Q: What is the target, and where does the binder sit?

A: The target is a Rap1a immunity protein domain-containing protein from Pseudomonadota. The binder, a nanobody, covers a largely nonpolar helical surface and the loops beside it. All structures and binding effects here are computed, not measured.

Q: Here is the target: MIRYFLPLAACLAGGNAHAYEARELLEDCRAAERFYAGEKTGGDTLAALRSGRCIAYVAGFADGYAVSDYLTEKIGVRLNAFCLPQDRELSRRLVRAVVIHVERVPPETTMSTANLVAGALAKAFPCPEPAPEKAASKESEKPPAKLERTR

And here is the starting nanobody: QLQLVETGGGLVKPGGSLRLSCVVSGFSVFFYWTAWVRQAPGKELEWVSSIRQLVEKTYYEDSVKGRFTISTDNAKNTLYLQMSSLKPEDTAVYYCARILLDIKKGTYLIDHWGQGTQVTVSS

The predicted pose of the binder on its target:
């Protein structure tokens, strides 16, 4: 643990922190999947660091969404983008969802890491629809029948 | 502040094409369910099309299916409506709008919309 922080040579790079890149997230989450599969690190502290970074990021994203969802619920509305289960294996499932989704994204994408994670979770953890939906297709999700302005 | 700004309206002959744009600030068109609605003179607001980019789902009102295409550009945070084969009955003010779930009713509502852009289809 302390040995990762002893090479304060990262401070010698003199760089500012950069936003967490999607390719970096994918590599980290692949390391996390190997960790969940029981692969021994064999003293590979970099692999352990990458695994931990992925897990912390996706869990933090889910927690941030839950707080936002709680706050909007108090004013009577919800984004309803994805619905996370209460599951002891949630972190593992989040990591799996991210790997599956991000692997399929073209390498030239300009989408942010947060947007890619959101897309992964929305596909893996859909919400039950509160209103009837038309026949399944990209055109199937019907807006409310009644239009009203709230502002 | 949340802001939605529609542009691209104008006068066009029947059979013509227009592309409407909605530049959004204060929220992400990727995360939120957004829509085009329209209001013809003396008529009620009408759904035209909606998109949930996050889950890759779209909706088109029957009268515009095959003629209109809704899309987003996440990098520009912009919603589009490509209109083709325009008809006089498409004449309206077009608004872009954000859709949220009303928890109490269990239905969806529009919580913000823009000022609109006029589309006139006339000979």
């Amino acid at each position: 643990m302390i040995r990762y922080f002893l090479p304060l040579a990262a401070c010698l790079a003199g760089g500012n922190a950069h936003a967490y890149e999607a390719r970096e997230l994918l590599e980290d989450c692949r390391a996390a999947e190997r960790f969940y599969a029981g692969e021994k690190t064999g003293g590979d502290t970099l692999a352990a660091l990458r695994s931990g970074r992925c897990i912390a990021y996706v869990a933090g994203f889910a927690d941030g969404y839950a707080v936002s969802d709680y706050l909007t619920e108090k004013i009577g509305v919800r984004l309803n983008a994805f619905c996370l289960p209460q599951d002891r294996e949630l972190s593992r499932r989040l990591v799996r969802a991210v790997v599956i989704h991000v692997e399929r994204v073209p390498p030239e994408t300009t989408m942010s890491t947060a947007n890619l994670v959101a897309g992964a979770l929305a596909k893996a953890f859909p919400c039950p629809e509160p209103a009837p939906e038309k026949a399944a297709s990209k055109e199937s999700e019907k807006p409310p029948a009644k239009l009203e302005r709230t502002r | 502040q949340l802001q939605l700004v529609e542009t691209g309206g104008g006068l066009v002959k029947p059979g013509g094409s227009l592309r409407l744009s909605c530049v959004v600030s204060g929220f992400s068109v990727f995360f939120y369910w957004t829509a085009w609605v329209r209001q013809a003179p003396g008529k009620e607001l009408e759904w035209v099309s909606s998109i949930r980019q996050l889950v890759e789902k779209t909706y088109y009102e029957d009268s515009v299916k095959g003629r209109f295409t809704i899309s987003t550009d996440n990098a520009k945070n912009t919603l589009y409506l490509q209109m083709s084969s325009l008809k006089p009955e498409d004449t309206a003010v077009y608004y872009c709008a954000r859709i949220l779930l009303d928890i109490k009713k269990g239905t969806y509502l529009i919580d913000h919309w823009g000022q609109g852009t006029q589309v006139t289809v006339s000979s």

With each chain numbered sequentially, not by an antibody scheme, how do they meet?

A: In CDR1, Phe30, Phe31 and Tyr32 rest on target Met111, Asn115, Ala118 and Leu79. In CDR2, Leu54 lies on target alanines, while Arg52 and Glu56 form salt bridges with target Glu129 and Lys123. CDR3 follows the target loop from Gly76 to Asn80. Each design is compared with its parent, the best so far.

Q: What does I110L do in CDR3?

A: It is predicted to leave binding about the same. Binder Ile110 has no stable contact, and the equally sized leucine only grazes target Leu147. The parent stays.

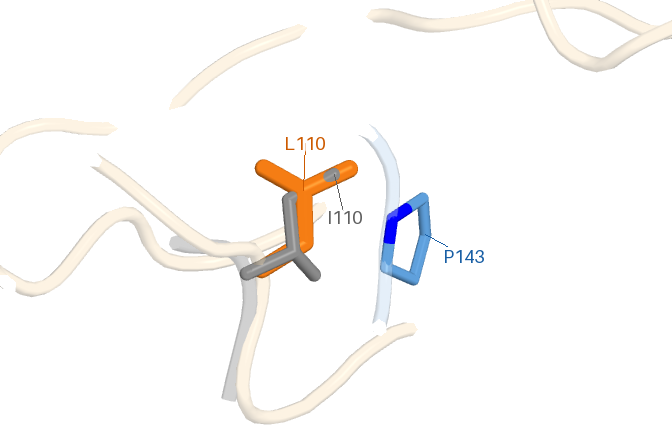
I110L near target Pro143, with the old binder laid onto the new pose, the old side chain gray, the new one orange and the target blue. Here and below, any dashes link polar atoms that lie close in one sampled model; the text goes by what most predictions agree on, which may be fewer bonds.

Q: What about F30S with I103R?

A: The pair is predicted to weaken binding greatly and is dropped. In the parent, Phe30 lies against target Met111 and Asn115, while Ile103 contacts target Glu73 and Gly76 through Arg78. The variant has no reliable pose. Both replacements put polar groups where nonpolar ones pack, so either could be responsible.

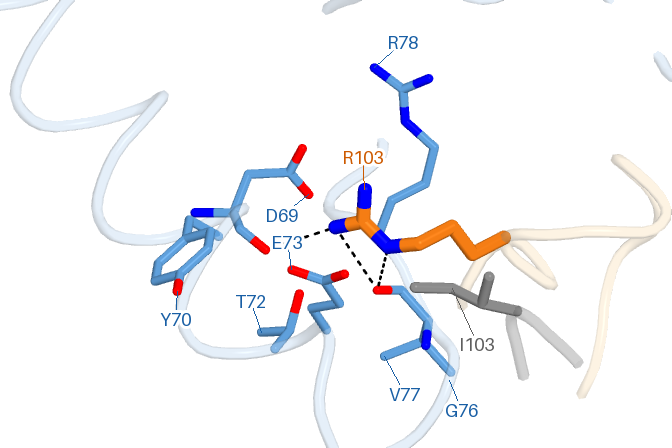
I103R beside target Glu73, Gly76, Val77 and Arg78.

Q: And F30T alone?

A: It is computed to be highly unfavorable, so Phe30 stays. The binder can no longer be placed with confidence. Threonine is probably too short and polar to cover target Met111 and Asn115 as the ring does.

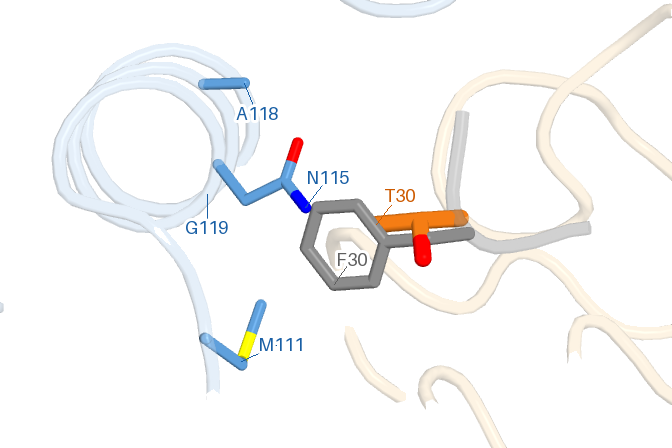
F30T with target Met111, Asn115, Ala118 and Gly119.

Q: How does S50Y fare in CDR2?

A: It is predicted to impair binding severely and is not kept. Binder Ser50 has no consistent target contact, and the tyrosine design has no dependable pose, so the contacts offer no explanation. A rigid ring might disturb neighboring binder residues.

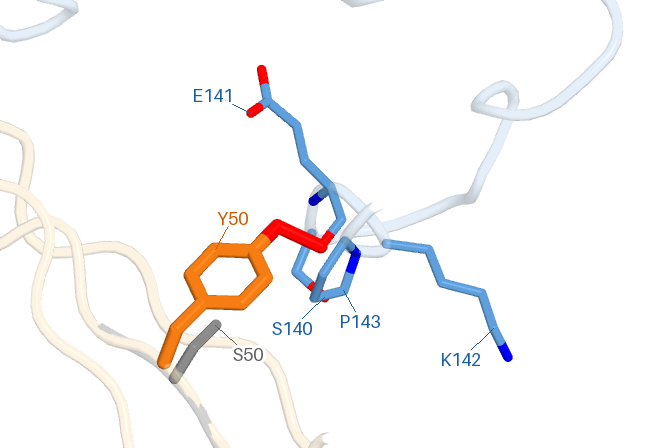
S50Y near target Ser140, Glu141, Lys142 and Pro143.

Q: What happens with S50R and Y59K?

A: Together they are predicted to strengthen binding, and this design becomes the parent. Neither CDR2 position contacts the target steadily before or after, but the binder shifts and its Trp47 meets target Glu141. The added positive charge may suit this acidic stretch of the target, though neither replacement can be credited alone.

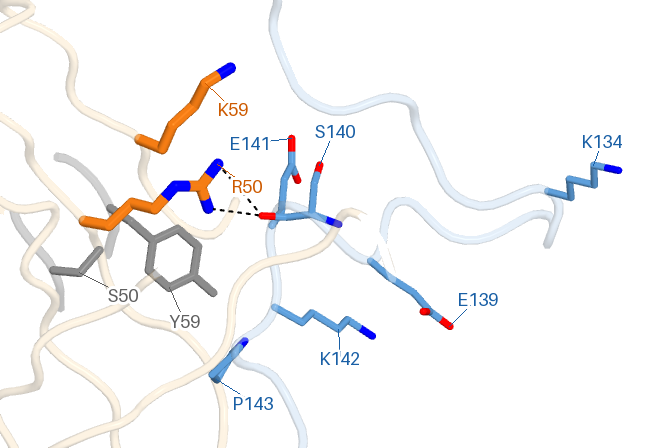
S50R and Y59K with target Lys134, Glu139, Glu141 and Pro143.

Q: How about F30N with E56D?

A: A large weakening of binding is predicted, with no trustworthy pose, and the parent stands. Asparagine removes the ring that covers target Met111 and Asn115, and aspartate shortens the side chain reaching target Lys123. Given F30T, losing the ring may be enough, so the cost of E56D is unknown.

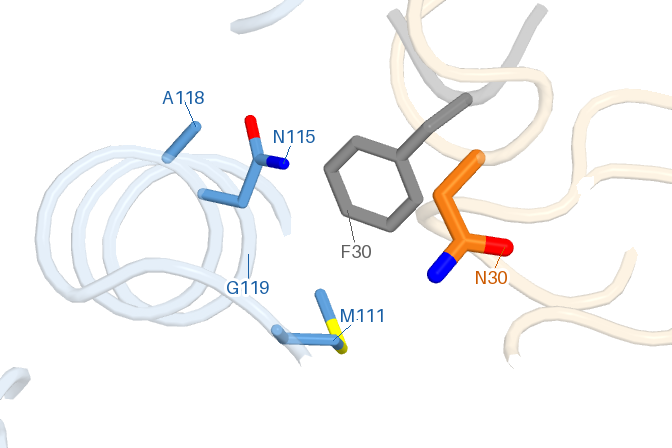
F30N beside target Met111, Asn115 and Ala118.

Q: And R52S with L54F?

A: This design is computed to be strongly unfavorable and is set aside. The parent's Arg52 hydrogen-bonds to the backbone of target Leu79 and Asn80, and its Leu54 fits against target Ala81, Ala118 and Ala122. No clear pose emerges for the variant. Serine probably cannot reach that backbone, and phenylalanine may crowd the alanines.

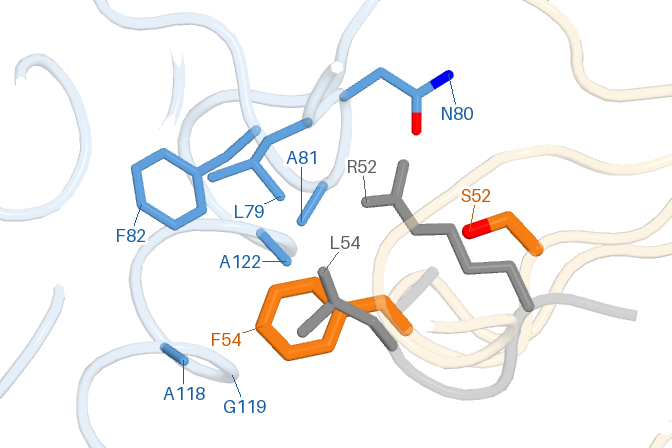
R52S and L54F with target Leu79, Asn80, Ala81, Ala118 and Ala122.

Q: What do L54K and L109Y do?

A: They are predicted to impair binding greatly, and neither is kept. The pose is uncertain, but lysine would bring a charge onto the target's alanine patch, where shedding water is likely costly. In CDR3, Leu109 only brushes target Val77 and Pro144, and the effect of its replacement cannot be separated.

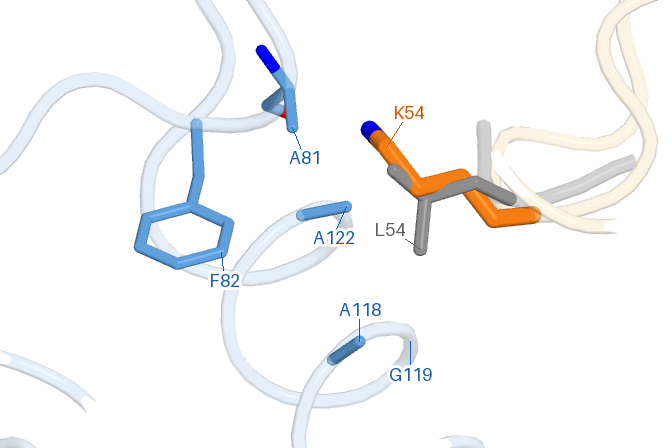
L54K laid onto the earlier design's pose, with target Ala81, Phe82, Ala118 and Ala122.

Q: What about L54Y by itself?

A: It is predicted to weaken binding sharply, leaving no reliable pose, so Leu54 remains. This design isolates the position. The small methyl groups of the target alanines seem to form a shallow surface that suits branched leucine better than a long, flat ring with a polar tip.

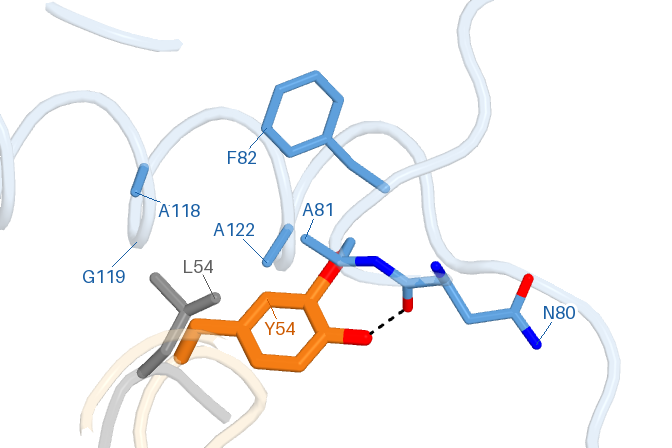
L54Y with target Asn80, Ala81, Ala118 and Ala122.

Q: How do K59Y and I99L fare?

A: The combination is computed to be favorable and becomes the parent. The restored binder Tyr59 rests against target Pro132, where lysine has no lasting contact; aromatic rings often pack well on proline. Position 99 in CDR3 makes no steady target contact with either side chain. It could act through loop shape, so the credit remains unassigned.

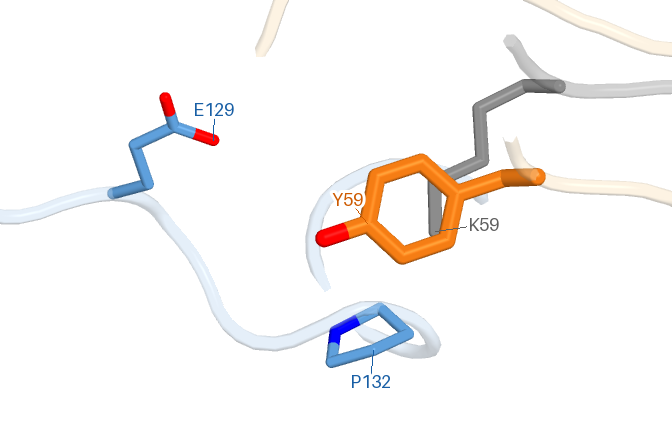
K59Y beside target Glu129 and Pro132.

Q: What does F31W do in CDR1?

A: It is predicted to improve binding and is carried forward. Binder Phe31 contacts target Tyr65, Ala81 and Ala118. Tryptophan keeps these, reaches target Phe61, Leu79 and Phe82, and hydrogen-bonds to target Asn115. Its larger ring system appears to fill the hydrophobic pocket better while offering an NH donor. The pose also shifts, bringing binder Arg50, Leu100 and Leu101 against target Pro132, Leu79 and Arg78, respectively.

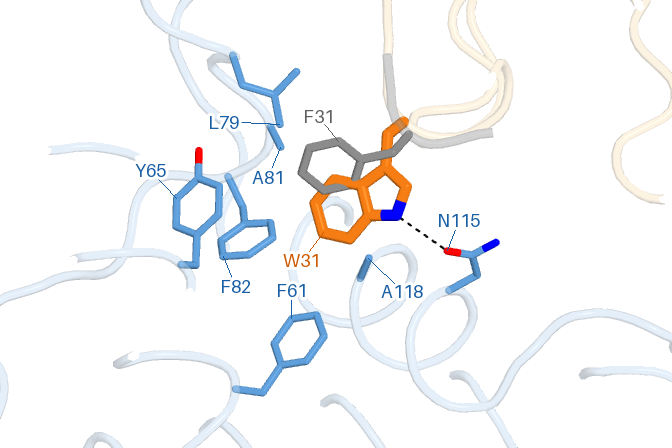
F31W among target Phe61, Tyr65, Leu79, Phe82 and Asn115.

Q: And Y32F with L101I?

A: These are predicted to weaken binding, so the parent is retained. Binder Phe32 only skims target Leu79, which tyrosine packs against. Binder Ile101 keeps the backbone hydrogen bond to target Arg78 but loses the packing there. As the binder moves, its Trp31 and Leu100 leave target Leu79, and its Tyr108 loses a hydrogen bond to target Asn80. A new salt bridge from binder Lys57 to target Glu129 apparently does not compensate.

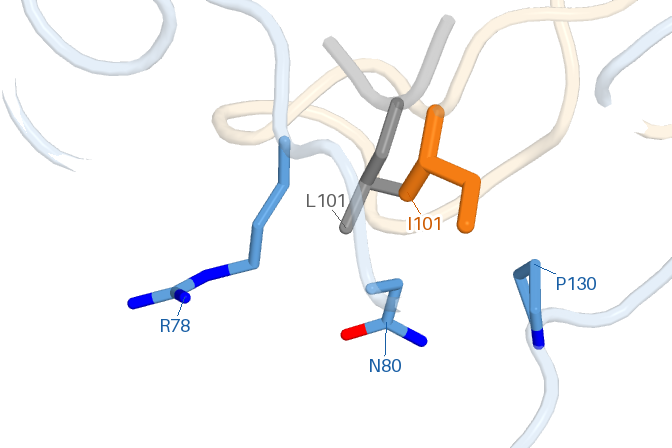
L101I with target Arg78, Asn80 and Pro130.

Q: What about L54F with L109Y?

A: The pair is computed to be very unfavorable and is discarded. The parent's Leu109 only grazes target Glu141, whereas its Leu54 covers the alanine patch. The variant has no credible pose. In light of L54Y, the ring at binder position 54 is the likelier cause, though L109Y may contribute.

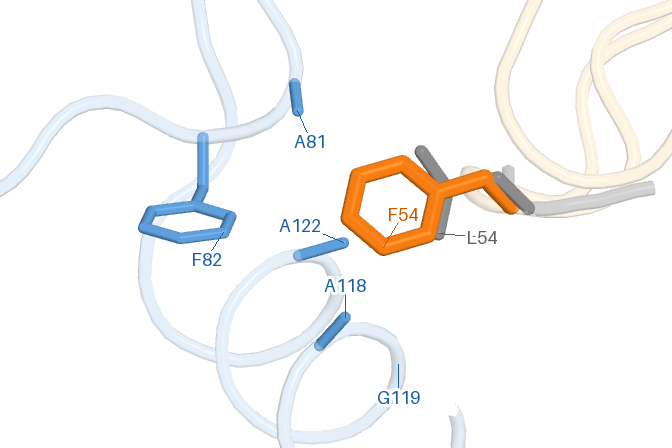
L54F near target Ala81, Phe82, Ala118 and Ala122.

Q: How does V55L fare next door?

A: It is computed to be roughly neutral, and Val55 stays. That binder residue lightly touches target Ala122. In a shifted pose, leucine also reaches target Ala81 and Glu129, but just as lightly, suggesting an edge position with room to spare.

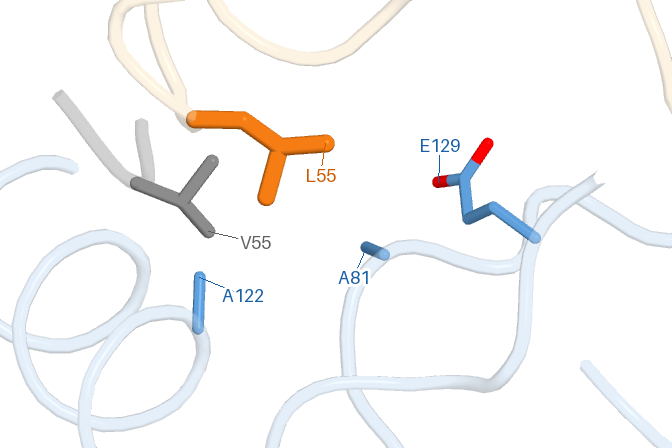
V55L with target Ala81, Ala122 and Glu129.

Q: What happens with W31Y and L101I?

A: They are predicted to impair binding greatly and are not kept. Binder Tyr31 still hydrogen-bonds to target Asn115 and contacts Ala118, but loses target Phe61, Tyr65, Leu79, Ala81 and Phe82. Binder Ile101 retains leucine's contacts here. In the shifted pose, binder Lys57 and Tyr59 engage target Glu129, while binder Tyr108 loses its hydrogen bonds to target Asn80 and Glu129. The vacated pocket is a plausible cause, although the replacements are not separated.

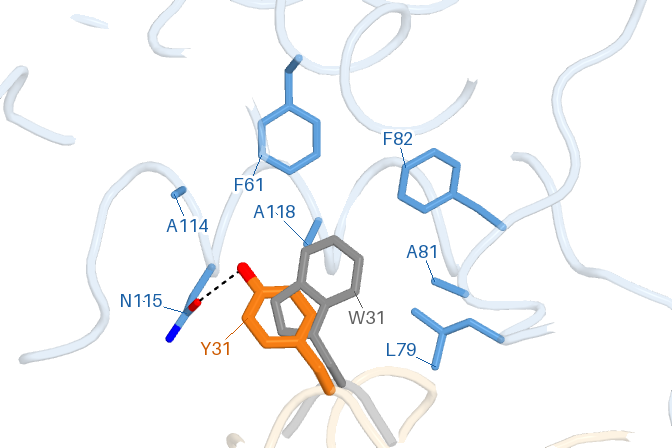
W31Y with target Phe61, Leu79, Phe82, Asn115 and Ala118.

Q: And W31F with I103R?

A: This design is predicted to weaken binding greatly, and the parent holds. Binder Phe31 keeps only target Tyr65, Ala81 and Ala118. Binder Arg103 preserves isoleucine's contacts and adds a salt bridge to target Glu73. The pose shifts, gaining contacts at target Pro143 and Leu147 but losing others at target Leu79, Asn80 and Pro132. The gains seem not to offset the losses, and arginine may carry a cost of its own.

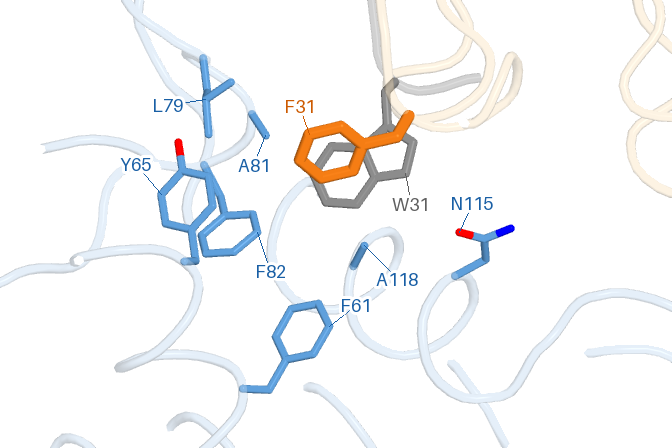
W31F among target Phe61, Tyr65, Ala81, Asn115 and Ala118.

Q: Which design is best overall?

A: The one carrying F31W, S50R and I99L. Together these are predicted to strengthen binding greatly over the start, with a confidently modelled interface.

Its sequence is: QLQLVETGGGLVKPGGSLRLSCVVSGFSVFWYWTAWVRQAPGKELEWVSRIRQLVEKTYYEDSVKGRFTISTDNAKNTLYLQMSSLKPEDTAVYYCARLLLDIKKGTYLIDHWGQGTQVTVSS

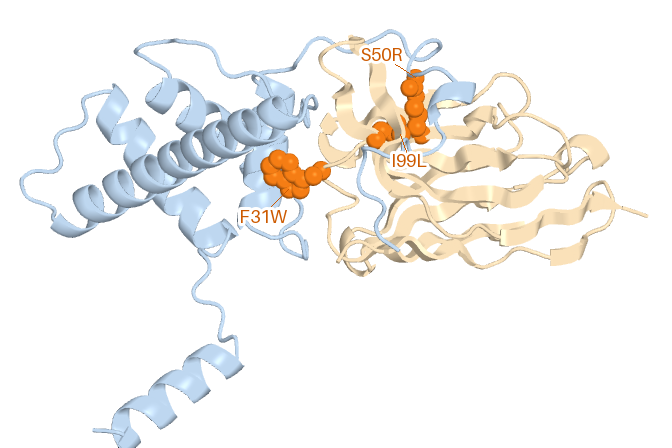
The final complex, with the target pale blue, the binder pale orange and side chains that differ from the start as orange spheres.

Q: What does this target want from a binder?

A: The predictions favor closely fitted nonpolar side chains: tryptophan at binder position 31 for the pocket lined by target Phe61, Tyr65 and Phe82, phenylalanine at 30 over target Met111, and leucine at 54 on the alanine patch. Binder Tyr32, Leu100, Leu101 and Ile103 cover the target loop around Arg78, the last two adding backbone hydrogen bonds.

Around that core, the favored design keeps polar links from binder Arg52 and Tyr108 to target Asn80 and Glu129, and from binder Glu56 to target Lys123, while binder Arg50 and Tyr59 rest on target Pro132. Their individual worth is less certain.

The predictions argue against small polar residues at binder position 30 and tyrosine at 54 or 50. On the evidence of paired replacements only, they also disfavor phenylalanine or lysine at 54, smaller rings in place of Trp31, isoleucine at 101 and arginine at 103. Leucine at the peripheral positions 55 and 110 is expected to change little.